# Nanobody designs against a Nitrospirota 2Fe-2S ferredoxin

Target, a 2Fe-2S ferredoxin from Nitrospirota: MSMPHVTFLHSQGRSGSVPRNTTLLDAAKELGFPLNHDCGGNASCTTCRVEVQSGGEHLSEIDFEEQDLLDREALSEPWHRLGCQAKVLGDVIVKVPETKWAAPTTEKSEAQGVDIR

Starting nanobody binder, numbered sequentially along its chain: QVQLVESGGGLVQAGGSLRLSCAASGSISSLRLAGWYRQAPGKQREVVATSRSDRPPDYADSVKGRFTISRDNDKNTVDLQMNNLKPEDTADYYCRALFLLPGGLYPTYWGQGTQVTVSS

This is the structural model for those sequences.
Amino acid sequence: MSMPHVTFLHSQGRSGSVPRNTTLLDAAKELGFPLNHDCGGNASCTTCRVEVQSGGEHLSEIDFEEQDLLDREALSEPWHRLGCQAKVLGDVIVKVPETKWAAPTTEKSEAQGVDIR
Amino acid sequence: QVQLVESGGGLVQAGGSLRLSCAASGSISSLRLAGWYRQAPGKQREVVATSRSDRPPDYADSVKGRFTISRDNDKNTVDLQMNNLKPEDTADYYCRALFLLPGGLYPTYWGQGTQVTVSS
């Protein structure tokens, strides 16, 4: 079974293959993309949020804890997922908001860059 | 368009039981996540029980062992059996559902609520 391919659409975005069941947050770390995670991946903030563009059915099932946090932050649109909670089960493309990041320059040089506007 | 309608609330004595039912109407393609929330006066709405398509249900600690969530695909309902009710279970109870749409999108739907009052 081939490894899922994840694309992070962002001005400094990356794409690449990761093991099945890798969270989007961990996939971003693997690919050198500094996705925010102020709460350390504990589903207590929305700084790791992404917007599903395609392949969202290849992400693990959203739960109410995740959806409630998104709702509380006025992110109730159906394409929002928290990167620390969504596990990759197949190919997926997500957009990362251009807002604030983790500290710059933690990206891996091997990751394939993908830029979006 | 999906509509959720709750029923089964009412007044019950402490130690008693109630069964809440959430009937879904309209076109349903893929129900991935359904559950019951409650909101007591002056408190935040909280999830009480969650029914998932691919794993056992989850419950809030305060209701484990007393409440049971179940699905009935033939009746298109999500039910909450509430046993050994306590006054602190008094709340408005709301059904919620998330459906998987093409493209992997999860629109969410709420019922209008049903009141449960547990007298001591």
């Amino acid at each position: 079974m081939s490894m899922p391919h994840v694309t992070f659409l962002h001005s400094q975005g990356r794409s690449g293959s990761v093991p099945r069941n890798t969270t989007l947050l961990d996939a971003a770390k693997e690919l050198g993309f500094p996705l925010n995670h102020d709460c350390g991946g504990n589903a207590s903030c929305t700084t790791c949020r992404v917007e599903v563009q395609s392949g969202g059915e290849h992400l693990s099932e959203i739960d109410f804890e995740e959806q409630d946090l998104l709702d509380r932050e006025a992110l109730s649109e159906p394409w929002h997922r928290l990167g620390c909670q969504a596990k990759v089960l197949g190919d997926v493309i997500v957009k990362v908001p251009e807002t604030k990041w983790a500290a710059p320059t933690t990206e891996k040089s091997e990751a394939q860059g993908v830029d979006i506007r | 368009q999906v509509q959720l309608v709750e029923s089964g609330g009412g007044l019950v004595q402490a130690g008693g039981s109630l069964r809440l039912s959430c009937a879904a109407s309209g076109s349903i393609s893929s129900l991935r996540l359904a559950g019951w929330y409650r909101q007591a006066p002056g408190k935040q709405r909280e999830v009480v029980a969650t029914s998932r398509s691919d794993r056992p249900p989850d419950y809030a600690d305060s209701v484990k062992g007393r409440f049971t969530i179940s699905r009935d695909n033939d009746k298109n309902t999500v039910d909450l059996q509430m046993n050994n009710l306590k006054p602190e279970d008094t709340a408005d109870y709301y059904c919620r559902a998330l459906f998987l749409l093409p493209g992997g999108l999860y629109p969410t739907y709420w019922g209008q609520g049903t009141q449960v009052t547990v007298s001591s």

All complexes were modelled, so the structures and binding outcomes are predictions rather than measurements.

## Round 1: R to N at position 32, L to R at position 33

This variant was predicted to bind worse than the starting design and had no reliable pose. In CDR1, binder R32 had rested against target E61, and binder L33 against target D63 and F64. Losing a positive charge beside the glutamate, or adding one beside the aromatic ring, may have been responsible.

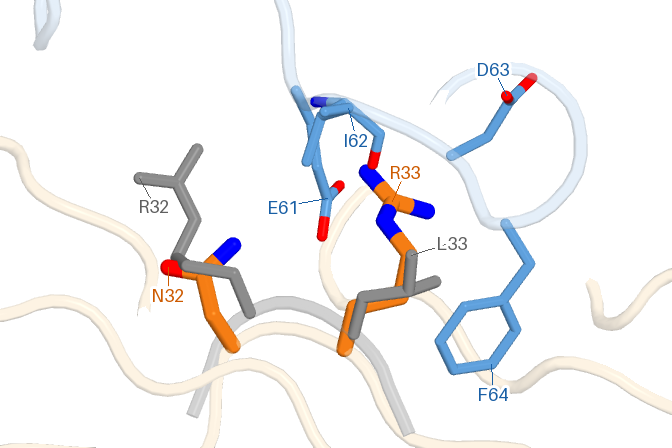
R to N at position 32 and L to R at position 33, overlaid on the earlier pose near target E61, D63 and F64, with old side chains gray, new ones orange and target residues blue. Here and below, any dashes link polar atoms that lie close in one sampled model; the description keeps to bonds found in a majority of the models.

## Round 2: R to E at position 32, L to V at position 33

The predicted binding outlook was negative, with no dependable pose. Glutamate could have repelled target E61, while the shorter valine may have fallen short of target F64.

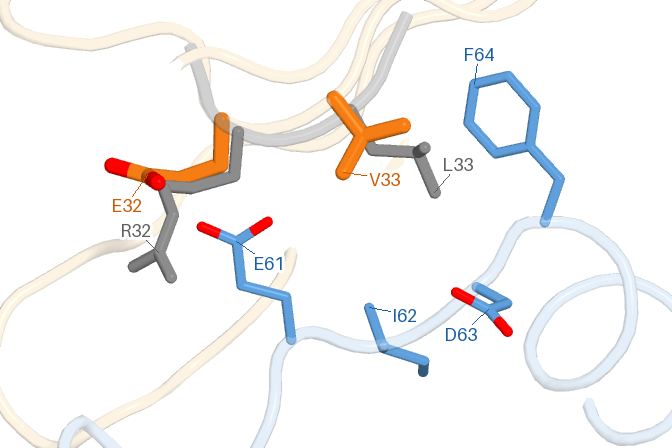
R to E at position 32 and L to V at position 33, near target E61, D63 and F64.

## Round 3: G to V at position 35, R to K at position 96

The modelled grip was looser than the running best's, and the pose was uncertain. Binder G35 had only grazed target F64, while R96 in CDR3 had packed on target F64 and Q67 and formed salt bridges with D68 and D71. Lysine keeps the charge but lacks arginine's broad tip, and valine may have crowded the ring.

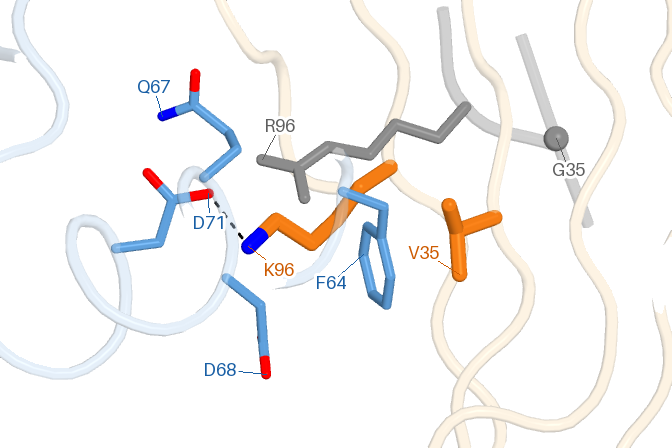
G to V at position 35 and R to K at position 96, near target F64, D68 and D71.

## Round 4: L to I at position 98, Y to F at position 106

Introducing these CDR3 edits left predicted binding about the same, and they were not kept. Binder I98 retained leucine's contacts with target F64 and Q67 and added I62. Binder F106 traded target I62 for G56 and R81, keeping its backbone hydrogen bond to P78. Binder R32 lost target E61, so gains and losses may have cancelled.

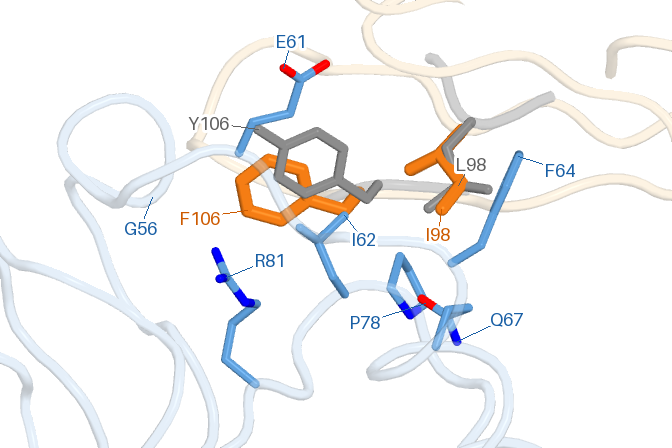
L to I at position 98 and Y to F at position 106, near target G56, I62, F64 and R81.

## Round 5: G to L at position 35, D to A at position 54

With these edits, the target was predicted to be engaged worse than by the running best, and no clear pose emerged. Removing binder D54 from beside the like-charged target E61 should have eased repulsion. Any benefit may have been outweighed by leucine crowding target F64.

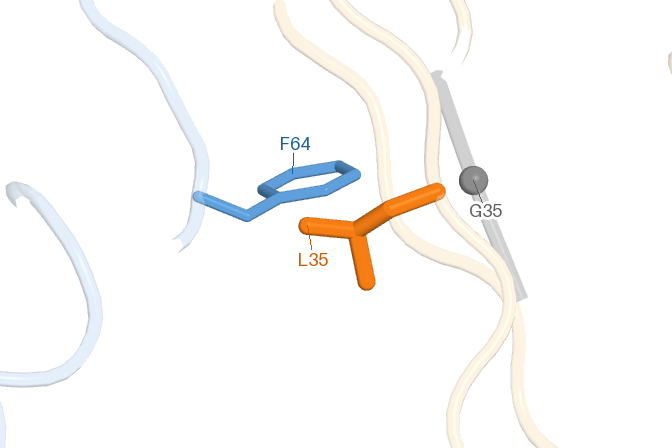
G to L at position 35, overlaid on the earlier pose beside target F64.

## Round 6: L to F at position 33, G to D at position 104

When these edits were applied, predicted binding weakened and the pose became unreliable. Phenylalanine may have been too bulky against target D63 and F64. Binder G104 had made a backbone hydrogen bond to target E57, where aspartate would bring like charges together.

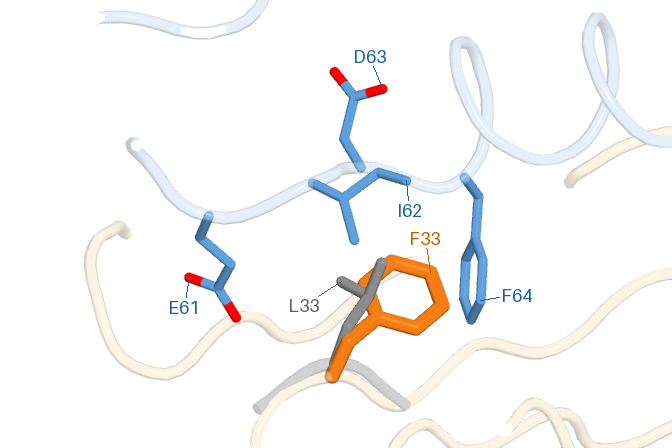
L to F at position 33, overlaid on the earlier pose near target D63 and F64.

## Round 7: L to F at position 33, L to H at position 100

This variant was predicted to bind worse, without a trustworthy pose. Binder L100 had only brushed target E57, so suspicion fell on the phenylalanine shared with round 6, although it was never tried alone.

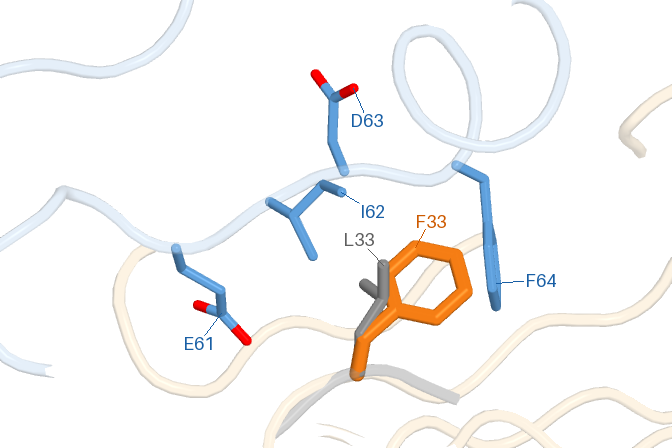
L to F at position 33, overlaid on the earlier pose near target E61, D63 and F64.

## Round 8: R to Q at position 52, T to S at position 108

The predicted binding outlook was strongly positive, and this became the running best. In CDR2, binder R52 had formed a salt bridge with target D63. Q52 instead packed on target D63 and F64 and hydrogen-bonded to the F64 backbone, suggesting that a shorter, neutral amide fitted better. Binder S108 touched target Q67, where threonine had made no steady contact.

Elsewhere, binder L33 gained target E61 and binder L105 gained target V52, while binder Y37 lost target F64.

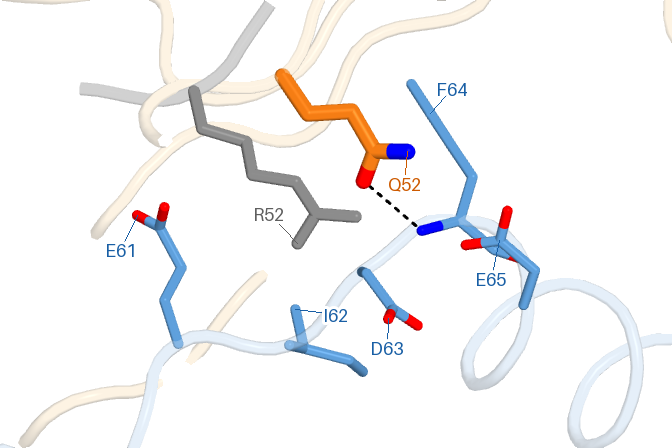
R to Q at position 52, near target D63, F64 and E65.

## Round 9: L to M at position 31, L to I at position 33

The modelled grip was about as tight as before, and the running best stayed. Binder position 31 had no steady target contact with either residue. Binder I33 kept target E61 and F64 but exchanged D63 for I62. Binder Q52 gained hydrogen bonds to target E61 and the I62 backbone, and binder Y37 regained target F64. Binder R96 and S108 lost target Q67, perhaps offsetting those gains.

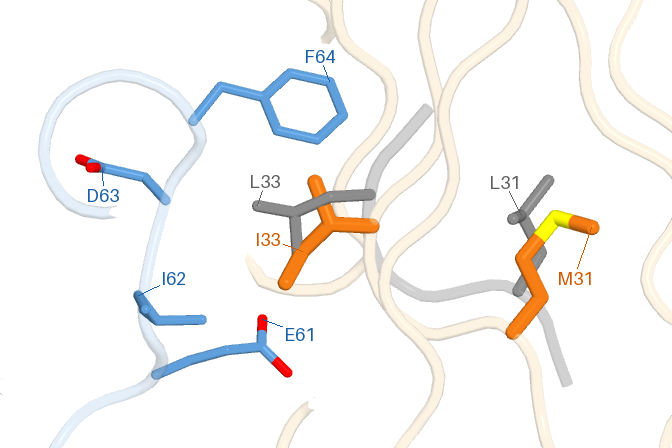
L to M at position 31 and L to I at position 33, with target E61, I62 and F64.

## Round 10: I to T at position 28, L to I at position 33

Introducing this pair lowered predicted binding. The contacts shifted as in round 9, and binder position 28 made no steady target contact before or after, so they did not explain the difference. Threonine may have supported CDR1 less well.

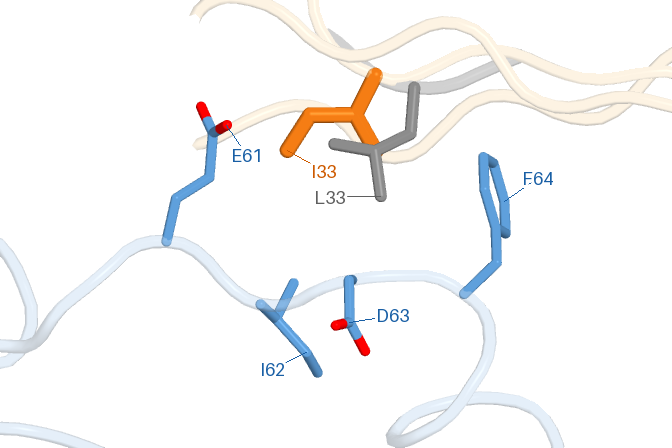
L to I at position 33, near target E61, I62 and F64.

## Round 11: L to M at position 31, Q to R at position 52

With these edits, the target was predicted to be engaged worse than by the running best. Binder R52 restored the salt bridge to target D63 but gave up glutamine's packing and its hydrogen bond to the target F64 backbone. Binder L33, L105 and S108 lost the contacts gained in round 8. Since M31 made no steady target contact, arginine was the likelier cause.

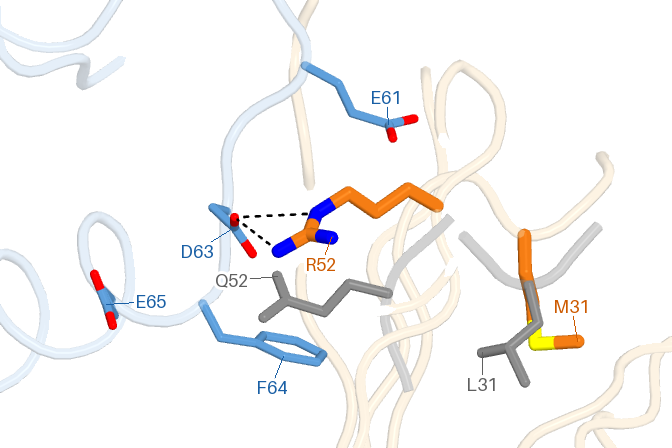
L to M at position 31 and Q to R at position 52, with target D63 and F64.

## Round 12: Q to R at position 52, L to I at position 98

When this pair was applied, predicted binding weakened. Binder R52 only skimmed target E61 and D63, and the hydrogen bond to the target F64 backbone disappeared. Binder I98 added target I62, while other CDR3 contacts were both gained and lost. The result again pointed to glutamine as the better fit.

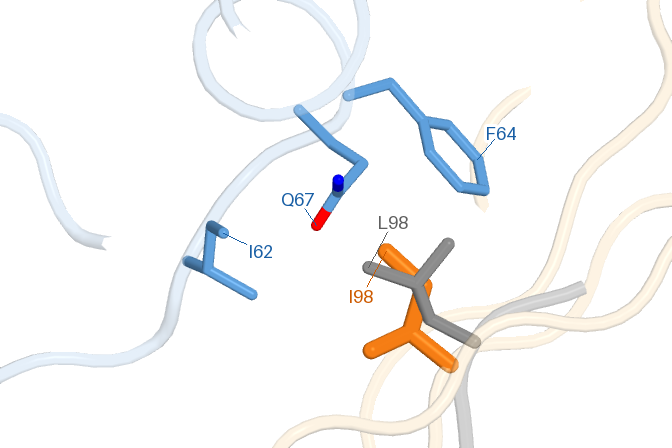
L to I at position 98, near target I62, F64 and Q67.

## Round 13: R to N at position 55, S to Y at position 108

This variant was predicted to bind far worse and lacked a credible pose. In the running best, binder R55 in CDR2 formed salt bridges with target D63 and E65, which neutral asparagine could not replace. Tyrosine may also have been too large for serine's place against target Q67.

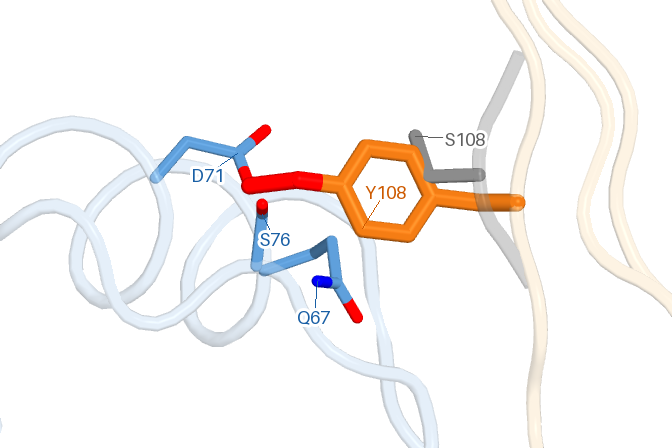
S to Y at position 108, near target Q67, D71 and S76.

## Round 14: S to G at position 53, L to P at position 105

The predicted binding outlook was strongly negative, with the pose unresolved. Glycine removed the hydroxyl of binder S53, which had hydrogen-bonded to target E61. Binder L105 had covered target V52, P78 and W79, and proline probably reached less of that hydrophobic patch while constraining CDR3.

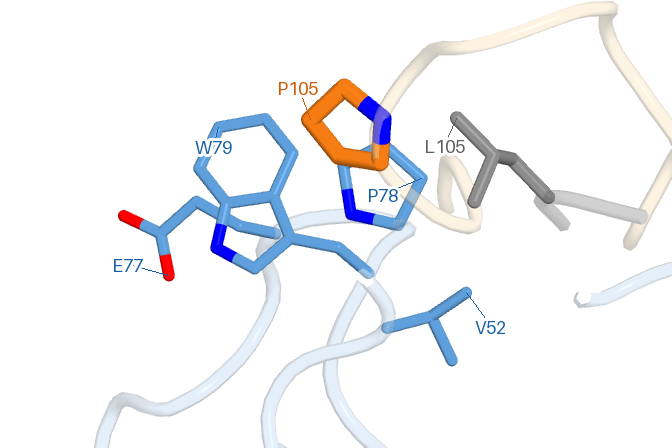
L to P at position 105, overlaid on the earlier pose near target V52, P78 and W79.

## Round 15: G to Q at position 104, Y to H at position 106

The modelled grip was far looser, and no firm pose was found. Binder G104 had lain lightly against target G56 and E57, perhaps leaving little room for glutamine. Binder Y106 had packed on target E61 and I62, which the smaller, more polar histidine may have covered poorly.

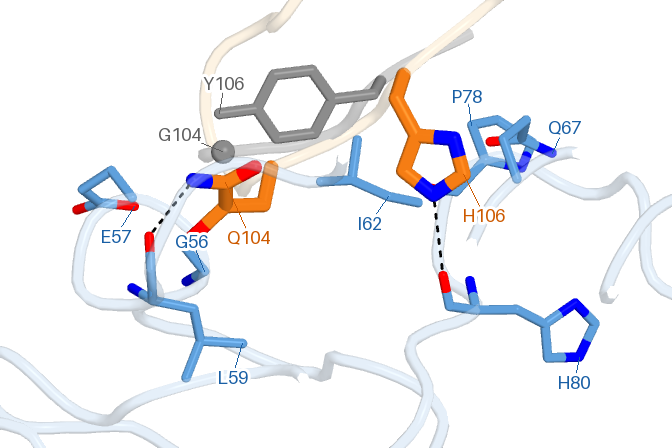
G to Q at position 104 and Y to H at position 106, near target G56, E57 and I62.

## Round 16: L to M at position 31, L to I at position 98

Introducing these edits raised predicted binding, and both entered the running best. Binder I98 kept target F64 and Q67 and added I62, plausibly because its branched shape filled the space better. Binder M31 had no steady target contact. Neither edit was tried alone, so the credit could not be divided.

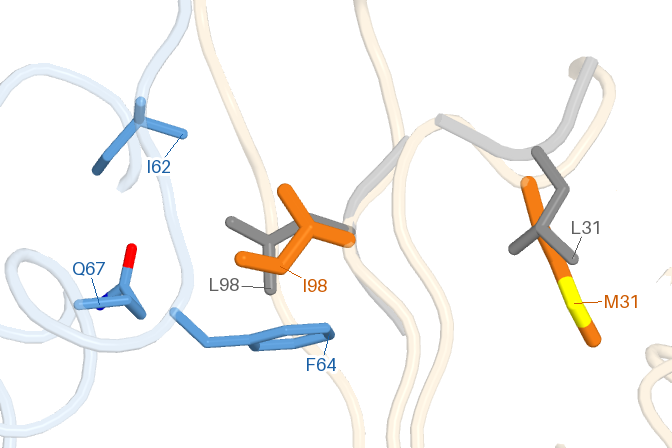
L to M at position 31 and L to I at position 98, with target I62, F64 and Q67.

## Round 17: R to I at position 96, Y to R at position 106

With these edits, the target was predicted to be engaged far worse than by the running best, in no reliable pose. Isoleucine could not reproduce binder R96's salt bridges to target D68 and D71. Binder Y106 had hydrogen-bonded backbone to backbone with target P78, and arginine removed its ring from target E61 and I62. Either change could have unseated CDR3.

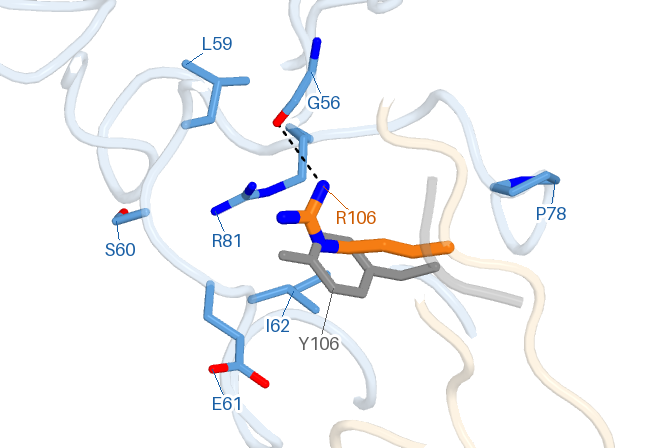
Y to R at position 106, near target E61, I62, P78 and R81.

## Round 18: I to M at position 98, S to N at position 108

When this pair was applied, predicted binding weakened. Binder M98 touched the same target residues as isoleucine, and binder N108 kept target Q67 while adding a hydrogen bond to D71. However, binder L33 lost target E61, and framework Y37 lost its packing and hydrogen bond with target D68. Those losses may have outweighed the new bond.

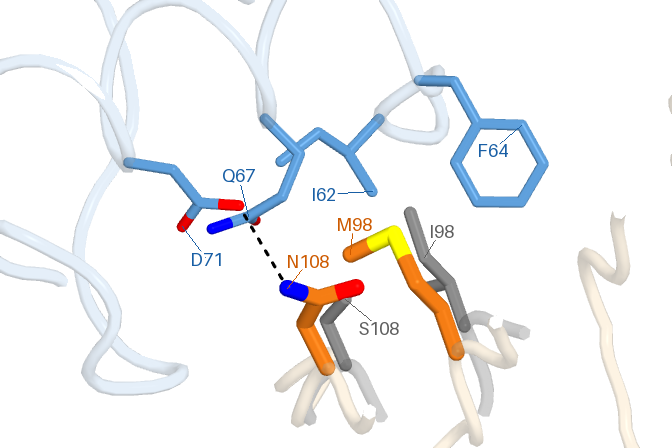
I to M at position 98 and S to N at position 108, near target I62, F64, Q67 and D71.

## Round 19: R to H at position 55, Y to I at position 106

This variant was predicted to bind far worse, with no dependable pose. Histidine, shorter and mostly uncharged, probably could not sustain binder R55's salt bridges to target D63 and E65. Isoleucine also removed the aromatic ring that had lain against target E61 and I62.

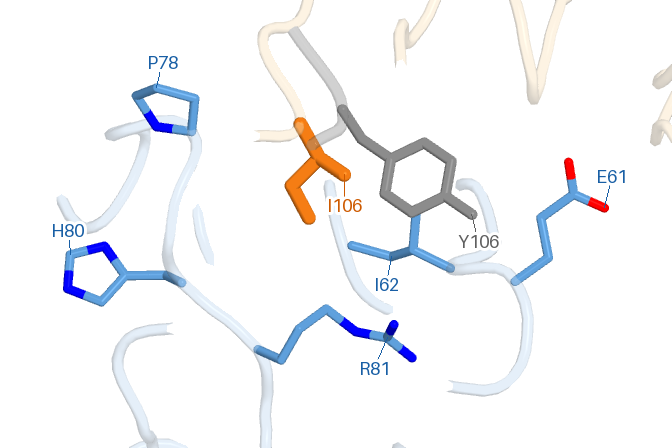
Y to I at position 106, near target E61, I62 and P78.

## The final design

The best design came from round 16 and was predicted to bind far better than the start, with a confidently modelled interface. It carried L to M at position 31, R to Q at position 52, L to I at position 98 and T to S at position 108.

Final sequence: QVQLVESGGGLVQAGGSLRLSCAASGSISSMRLAGWYRQAPGKQREVVATSQSDRPPDYADSVKGRFTISRDNDKNTVDLQMNNLKPEDTADYYCRAIFLLPGGLYPSYWGQGTQVTVSS

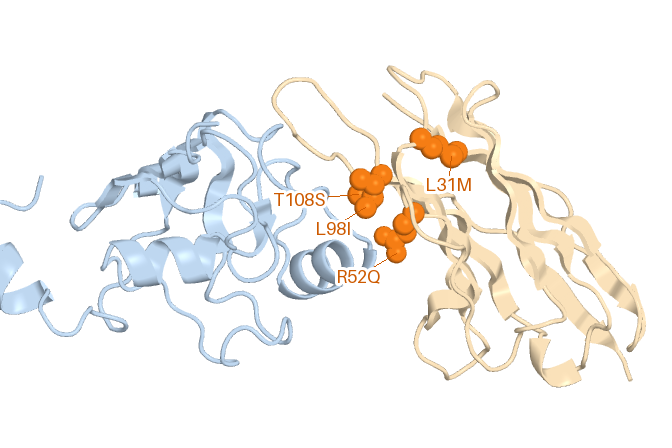
The final complex, with the target pale blue, the binder pale orange and side chains that differ from the start as orange spheres.

## What this target wants from a binder

The predictions favored close packing around target F64, surrounded by partners for the nearby acidic residues. Because edits came in pairs, preferences at single positions remain inferences.

Around target F64, the favored binder had leucine or possibly isoleucine at 33, isoleucine at 98, and glutamine at 52 to hydrogen-bond with the target backbone. Binder R32 and S53 met target E61, binder R55 met target D63 and E65, and binder R96 met target D68 and D71, with binder Y37 also bonding to D68. In CDR3, the predictions favored leucine at 105 over target V52, P78 and W79, tyrosine or possibly phenylalanine at 106, and a small serine at 108 beside target Q67.

They disfavored replacing the binder's arginines at 32, 55 or 96, adding side chains at glycines 35 and 104, and placing large residues at 33 or 108. Positive charge was not favored everywhere on this acidic surface: at binder position 52, neutral glutamine was predicted to serve better than arginine, even when arginine formed a salt bridge.